Side-chain swaps in a minibinder against MsrB

The starting design was a 65-residue minibinder, modelled with several strands and both ends of its chain against the peptide methionine sulfoxide reductase MsrB.

Target sequence: MSTSDKISKSEDEWRRQLTPIQYDILRKRGTERPFSGAYHNHHVDGVYHCAGCGLDLFRSDAKFDSGCGWPSYFQPTASDRIIEKPDNSHGMVRTEVICRRCGGHLGHVFNDGPAPTGLRYCINSAAITFIPDPPAPKPE

Starting binder sequence: QPAYWLSIFVDGKAVMAVPLEIDGDRYRASPVDDKPYRAEKLPAENTFRVTTEGKEYRARLFPAP

Folding the sequences together gives this model.
């Protein structure tokens, strides 16, 4: 992902594009209530995209049930889709996960995930949208 | 925004979560929808007993995303 792929918009442009909850999370680093979003209990084959810019971020085959109340993934679609940066806010040491293209806040990554990576990307539902895979070809 | 949450399990499934404040070795759960919750840390890692309205549940600690 090169620098030319990045998107920059004014906060007024983001407010017009995004719902209030999407703006609060993606631009103001808010967190949705657990068990309140569209994707914490979502089990459909497809790809989750950044709600701000549409960049593909996570595939369904990396999604797992963590019990935390937010959608959880053990890896992104590719390492160049996200930025990970230290976050010492709220008296915690965490690693923030940011969309590489638009800079939107997505959530955090933790070391308590399953094989193969041992990672848990804990993502706000309002930071993403979902596009299902096309139906499989019918067998002959 | 709360830094920690307890996910409450019923029949092996996480069904809701409550905010948890951690102050040293003290743990205080916040009310949700005006219902109070009492939290007690258990020996297993990140595991709590949560009591509300006279019933006990198992809960697991998660940091907020």
């Amino acid at each position: 992902m090169s620098t030319s792929d990045k998107i920059s918009k004014s906060e007024d442009e983001w407010r017009r594009q995004l719902t209030p909850i999407q703006y609060d999370i993606l631009r103001k680093r808010g967190t949705e209530r657990p068990f309140s979003g569209a994707y914490h209990n979502h089990h459909v084959d497809g790809v989750y995209h950044c709600a701000g810019c549409g960049l593909d971020l996570f595939r369904s085959d990396a999604k797992f049930d963590s019990g935390c109340g937010w959608p959880s993934y053990f890896q992104p679609t590719a390492s160049d889709r996200i930025i990970e940066k230290p976050d010492n806010s709220h008296g915690m040491v965490r690693t923030e996960v940011i969309c590489r293209r638009c800079g939107g806040h997505l959530g955090h990554v933790f070391n308590d995930g399953p094989a193969p990576t041992g990672l848990r990307y804990c993502i706000n539902s309002a930071a993403i949208t979902f596009i299902p895979d096309p139906p499989a070809p019918k067998p002959e | 925004q709360p830094a920690y949450w307890l996910s409450i399990f019923v029949d092996g499934k996480a069904v809701m979560a409550v905010p948890l404040e951690i102050d040293g070795d003290r743990y205080r759960a916040s009310p949700v929808d005006d219902k109070p919750y009492r939290a007690e840390k258990l020996p297993a890692e990140n595991t709590f007993r949560v009591t509300t309205e006279g019933k006990e549940y198992r809960a697991r600690l998660f940091p907020a995303p």

The structures and binding effects described here were all computed, so experiments might show something different.

Near the binder's N terminus, Gln1 hydrogen-bonded to target Thr31, while Ala3 and Tyr4 rested on target Met92. Along the first strand, Trp5 lay against target Pro34 and Trp70, and Ser7 hydrogen-bonded to the backbone of target Gly67. On the second strand, Ala14 met target Phe35 and Gly67, and Ala17 met target Pro34 and Phe35.

On the binder's sixth strand, Phe62 covered target Gly67, Cys68 and Arg120, and Pro63 sat on target Phe110. The tail made backbone hydrogen bonds, from Ala64 to target Arg94 and from Pro65 to target Thr31 and His108. Pro65 also nestled against target Thr31, Trp70 and Cys122. Each mutant was made from, and compared with, the best design up to that point, called the parent sequence.

The predicted effect of Ala14→Leu was that binding got much weaker. On the second strand, the alanine's methyl group had fitted against target Phe35 and Gly67, whereas with leucine the binder could not be placed reliably. The strand probably ran too close to the target here to admit a larger, branched side chain. Ala14 was kept.

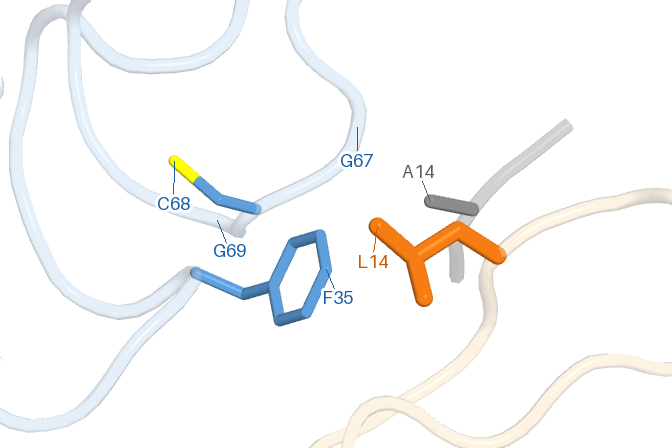
Ala14→Leu, with the old side chain in gray, the new one in orange, and target Phe35, Gly67, Cys68 and Gly69 in blue. Here and below, any dashes link polar atoms that lie close in one sampled model; the text follows the consensus of the predictions, so the two can differ.

Carrying Asp33→Gln, the binder was expected to attach with about equal firmness. The aspartate, in a binder loop, had only grazed target Arg33, and the glutamine made no lasting contact. Neighboring opposite charges can look like a useful salt bridge, but this pair apparently contributed little. The swap was not carried forward.

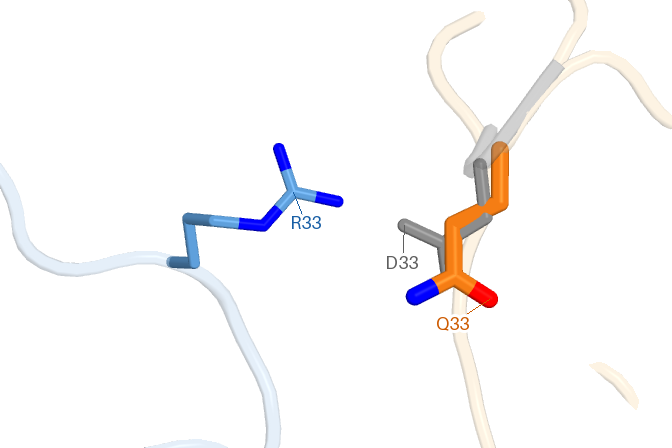
Asp33→Gln in the binder, shown with target Arg33.

The Pro65→Phe mutant was predicted to bind the target worse. The terminal proline had sat among target Thr31, Trp70 and Cys122 with its backbone hydrogen-bonded, and the mutant had no dependable bound arrangement. Although phenylalanine often pairs well with tryptophan, its ring may have been too large to fit while the backbone stayed within reach of its partners. The parent sequence stood.

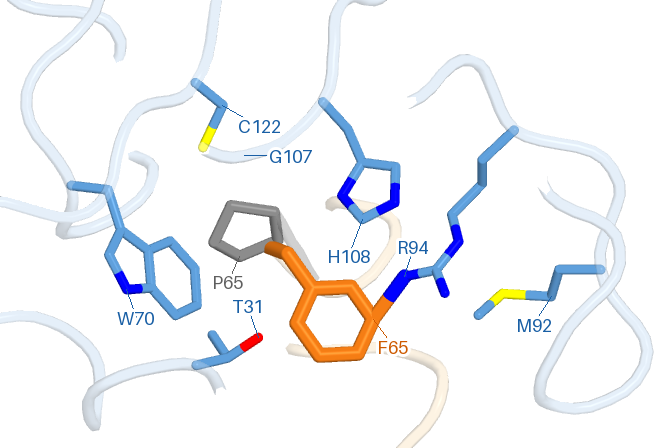
Pro65→Phe among target residues including Thr31, Trp70, His108 and Cys122.

The Ala17→Gly mutant's computed affinity was higher than that of the parent sequence. Alanine on the second strand had pressed on target Pro34 and Phe35, which glycine only brushed, and elsewhere binder Ala3 gained a contact with target His90. One reading is that the methyl group had propped the binder away from the surface, so that removing it allowed a better overall seat. A contact in a model is not necessarily a helpful one. This mutant became the parent sequence.

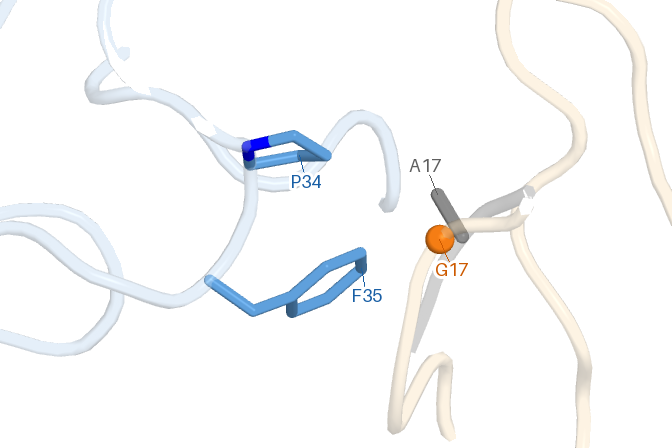
Ala17→Gly beside target Pro34 and Phe35.

The Ala64→Ser mutant's modelled binding paralleled that of the parent sequence. Either residue in the tail hydrogen-bonded to target Arg94 through its backbone, an interaction that needs no particular side chain. The added hydroxyl found no target partner, and binder Ala3 lost its contact with target His90 at no evident cost, which cautions against crediting that contact alone for the previous gain. Ala64 stayed.

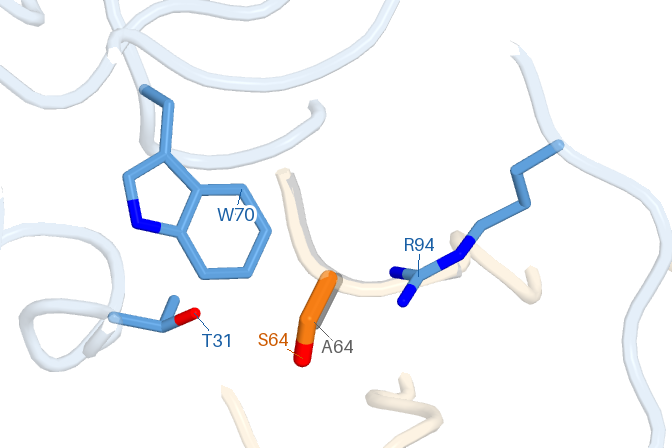
Ala64→Ser with target Thr31, Trp70 and Arg94.

The expected effect of Asp11→Asn was that binding got neither stronger nor weaker. Neither residue in this binder loop held a steady contact with the target. The swap removed a negative charge while preserving shape, and that charge seemed to matter little away from the interface. The parent sequence was unchanged.

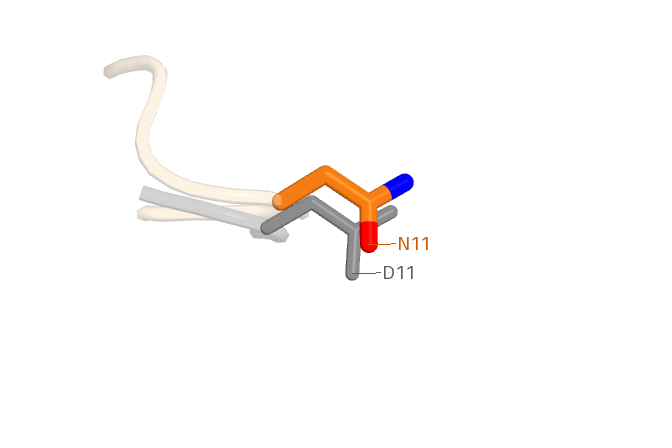
Asp11→Asn, with no target residue near enough to be drawn.

Carrying Ala3→Gln, the binder was predicted to attach more firmly. This residue in the N-terminal loop lay against target His90 and Met92 both before and after the swap, so no new partner explained the gain. Plausibly the longer side chain covered more of the histidine ring and the methionine than a methyl group could. Gln3 joined Gly17 in the parent sequence.

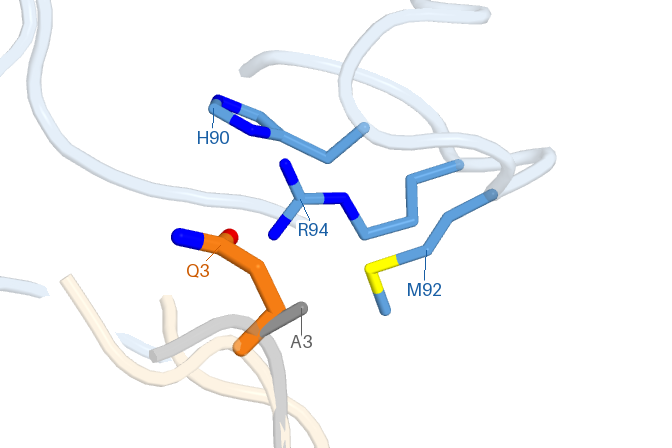
Ala3→Gln near target His90, Met92 and Arg94.

The Phe62→Arg mutant bound the target far worse in the prediction. The phenyl ring on the sixth strand had lain over target Gly67, Cys68 and Arg120, and with arginine no trustworthy placement emerged. A flat ring suits the exposed backbone around a glycine and can also lie against an arginine. The swap gave up that ring and would have brought a positive charge near target Arg120, and either change could have hurt. Phe62 was retained.

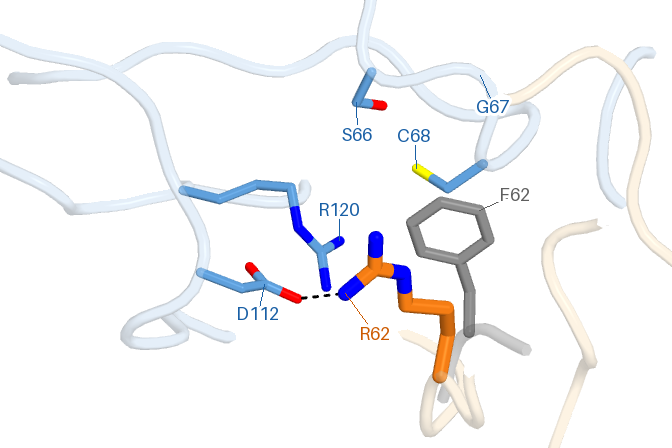
Phe62→Arg with target Ser66, Gly67, Cys68, Asp112 and Arg120.

The Gln1→Met mutant's predicted affinity was about the same as that of the parent sequence. By this stage binder Gln1 only skimmed target Thr31, while methionine lay along target Thr31, Glu32 and Arg33. The added contact brought no clear benefit, perhaps because holding a flexible chain end in place cost about as much as the packing returned. The swap was set aside.

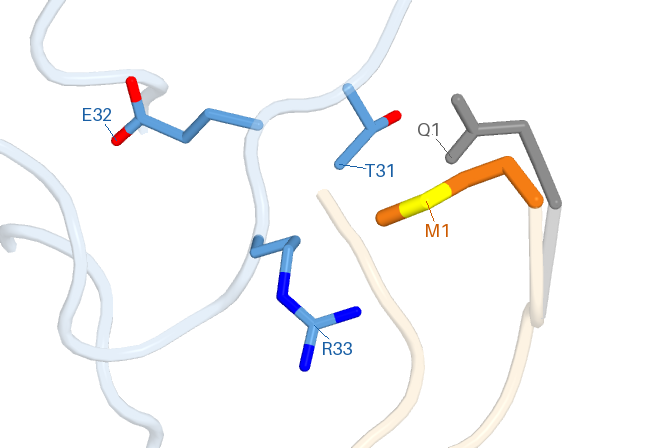
Gln1→Met alongside target Thr31, Glu32 and Arg33.

In computed binding, the Phe62→Trp mutant roughly matched the parent sequence. Tryptophan preserved the contacts with target Gly67, Cys68 and Arg120 and reached target Ser66 as well, while binder Ser7 gained a hydrogen bond to the backbone of target Cys68. The site thus appeared to accept a larger aromatic ring, although phenylalanine may already have covered the surface that mattered. The parent sequence kept Phe62.

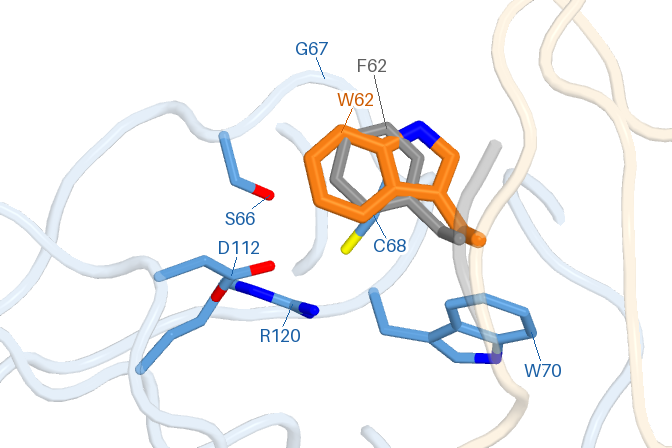
Phe62→Trp with target residues including Ser66, Gly67, Cys68 and Arg120.

The modelled effect of Lys13→Gly was that binding got weaker. The lysine had made only glancing contact with target Asn41, and glycine made none that persisted, so the contacts hardly explained the loss. Glycine is generally a poor strand former, however, and it may have loosened the binder's second strand right beside Ala14, which did sit on the target. Lys13 stayed.

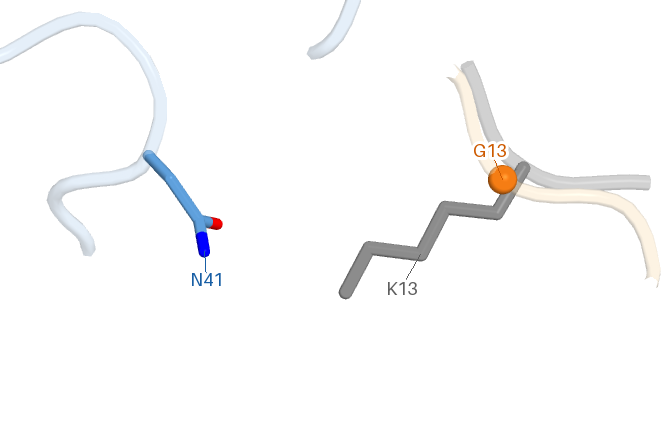
Lys13→Gly near target Asn41.

With Ala64→Ile, the binder was expected to hold the target less firmly. Isoleucine kept the backbone hydrogen bond to target Arg94 and even added packing against target Thr31, so no lost contact accounted for the result. Since serine had been tolerated here, the likelier problem was bulk: a larger side chain that branches close to the backbone could have strained the fit of the tail. The swap was dropped.

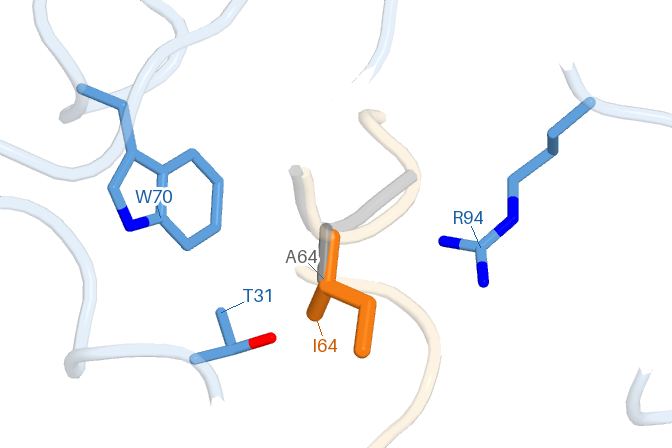
Ala64→Ile with target Thr31, Trp70 and Arg94.

The Phe62→Leu mutant was predicted to bind much worse. Where phenylalanine had covered target Gly67, Cys68 and Arg120, leucine left the binder without a well-defined position. Leucine is hydrophobic and uncharged, so charge repulsion could not be the whole story at this site. Taken with the arginine and tryptophan mutants, the result suggested a need for a broad aromatic face. Phe62 remained.

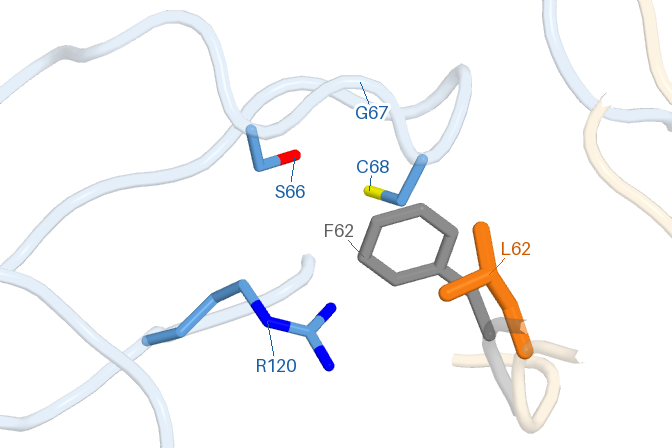
Phe62→Leu beside target Ser66, Gly67, Cys68 and Arg120.

The Pro65→Ala mutant's computed affinity was far higher than that of the parent sequence. In that parent, the proline's backbone hydrogen-bonded to target Thr31 but no longer to target His108. Alanine bonded to both and stayed against target Trp70 and Cys122, while giving up the packing on Thr31. A smaller residue, free of proline's ring and with a backbone NH available, probably let the chain end settle closer to its polar partners. That reading also fitted the loss with bulky phenylalanine. Ala65 was carried forward with Gln3 and Gly17.

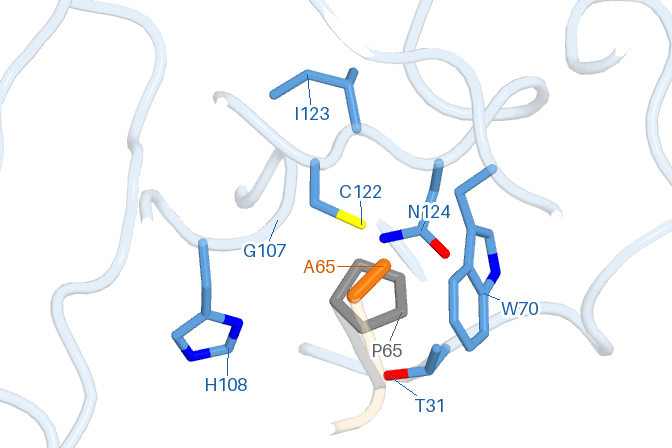
Pro65→Ala among target residues including Thr31, Trp70, His108 and Cys122.

In predicted binding, the Gly17→Arg mutant fell far short of the parent sequence. Glycine had sat in light contact with target Pro34 and Phe35, and with arginine the complex could not be modelled with confidence. Even alanine had been less favorable than glycine here, so a long, charged side chain most likely had no room against this nonpolar patch. Gly17 was kept.

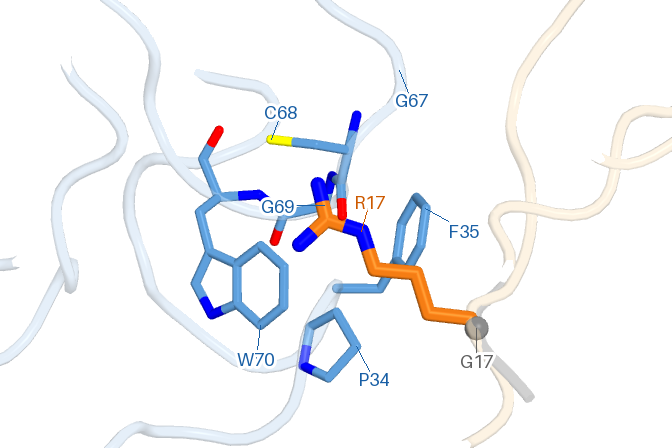
Gly17→Arg, laid onto the earlier design's pose, with target residues including Pro34, Phe35, Gly67 and Trp70.

The predicted effect of Gln3→Met was to leave binding about as strong as before. Methionine rested on target His90 and Met92, just as glutamine had. The two side chains are similar in length but differ in polarity, which suggested that glutamine's advantage over alanine came from its reach more than from its amide group. Gln3 stayed in the parent sequence.

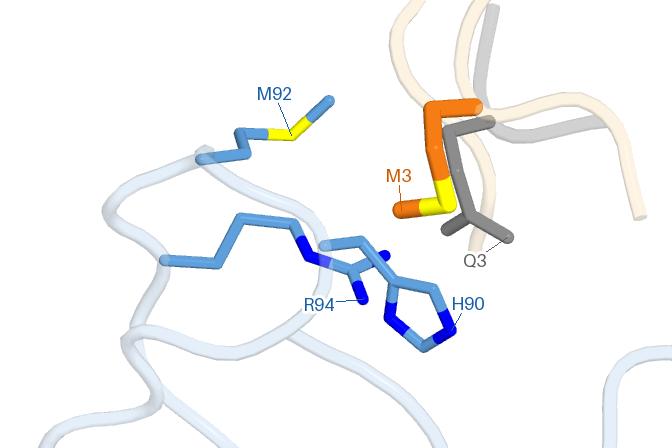
Gln3→Met near target His90, Met92 and Arg94.

Carrying Ser7→Trp, the binder was expected to attach far less firmly. Serine on the first strand had touched target Phe35 and hydrogen-bonded to the backbone of target Gly67, whereas the mutant found no convincing way to sit. The swap removed the hydroxyl and put a very large side chain where the chains came close. Crowding and the lost hydrogen bond were both plausible causes, and this mutant could not separate them. Ser7 was retained.

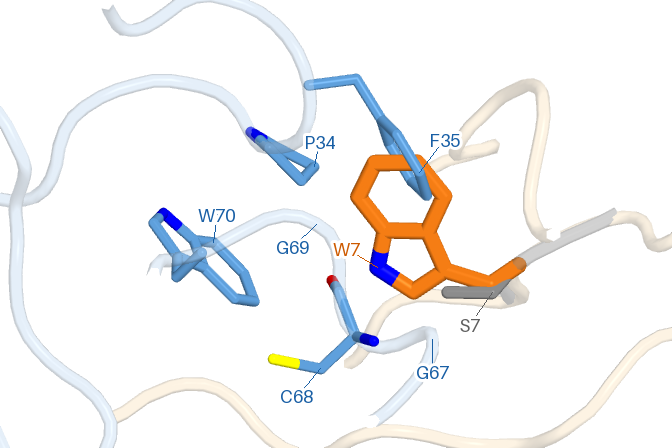
Ser7→Trp, laid onto the earlier design's pose, with target residues including Phe35, Gly67, Cys68 and Trp70.

The Trp5→Glu mutant was modelled as binding far worse. Tryptophan on the first strand had spanned target Arg33, Pro34 and Trp70. Glutamate still touched Pro34 and Trp70 but lost Arg33, despite their opposite charges, and a new hydrogen bond from binder Gln3 to the backbone of target His90 did not compensate. Placing a carboxylate against nonpolar rings probably stripped it of water while providing much less packing surface than the indole. Trp5 stayed.

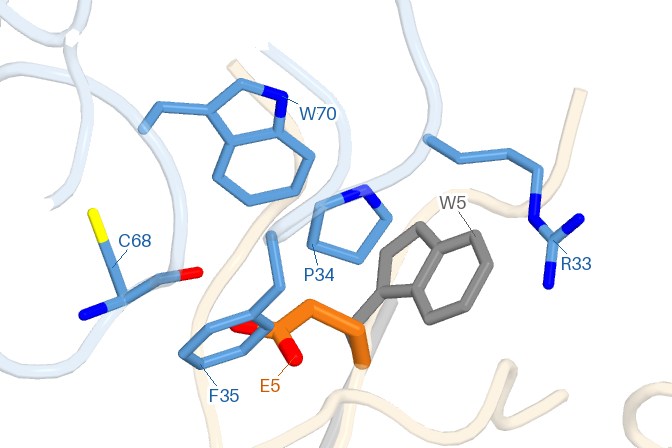
Trp5→Glu with target residues including Arg33, Pro34 and Trp70.

When Phe62→Leu was made again, now alongside Ala65, the mutant's predicted affinity was far lower than that of the parent sequence. The ring's contacts with target Gly67, Cys68 and Arg120 once more gave way to an uncertain placement. The improved tail apparently could not make up for losing the aromatic side chain, and the swap was not adopted.

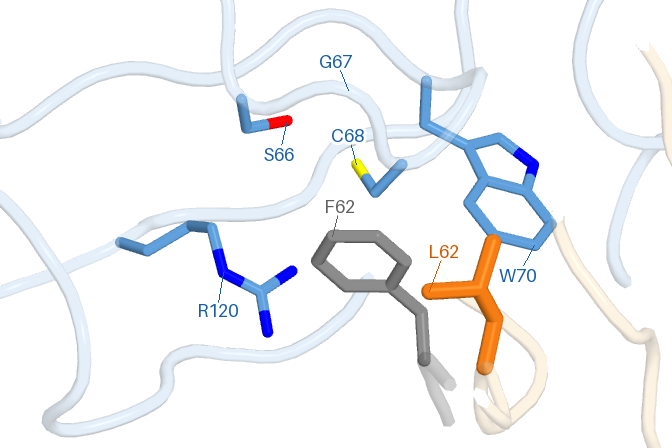
Phe62→Leu with target Ser66, Gly67, Cys68, Trp70 and Arg120.

The best design overall carried Ala3→Gln/Ala17→Gly/Pro65→Ala. It was predicted to bind far better than the starting design, and its interface was modelled with confidence.

Final binder sequence: QPQYWLSIFVDGKAVMGVPLEIDGDRYRASPVDDKPYRAEKLPAENTFRVTTEGKEYRARLFPAA

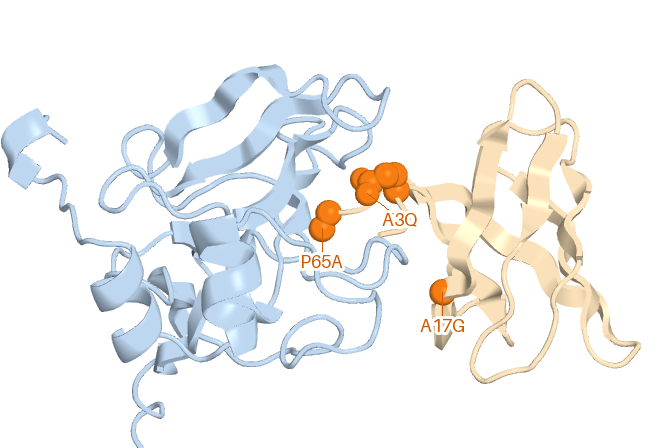
The whole final complex, with the target in pale blue, the binder in pale orange, and the side chains that differ from the start as orange spheres.

Against this target, the predictions favored a binder with aromatic anchors. Binder Trp5 lay on target Arg33, Pro34 and Trp70, where glutamate was a very poor substitute. Binder position 62 called for phenylalanine or tryptophan over target Gly67, Cys68 and Arg120, and neither leucine nor arginine served. At binder position 3, a longer side chain such as glutamine or methionine suited target His90 and Met92. Binder Tyr4 and Pro63 also stayed in the interface, on target Met92 and Phe110 respectively, but were never varied.

Around those anchors, the predictions favored small binder residues: Ser7, Ala14 and Gly17 facing the surface formed by target Pro34, Phe35 and Gly67, then alanine or serine at 64 and alanine at 65, where the tail's backbone hydrogen-bonded to target Arg94, Thr31 and His108. They disfavored bulk at all of these positions, as well as glycine in place of Lys13 in the second strand, and were indifferent to the swaps tried at binder positions 1, 11 and 33. The preferred binder offered flat rings where the target had surface to cover and little side chain where the two proteins came close.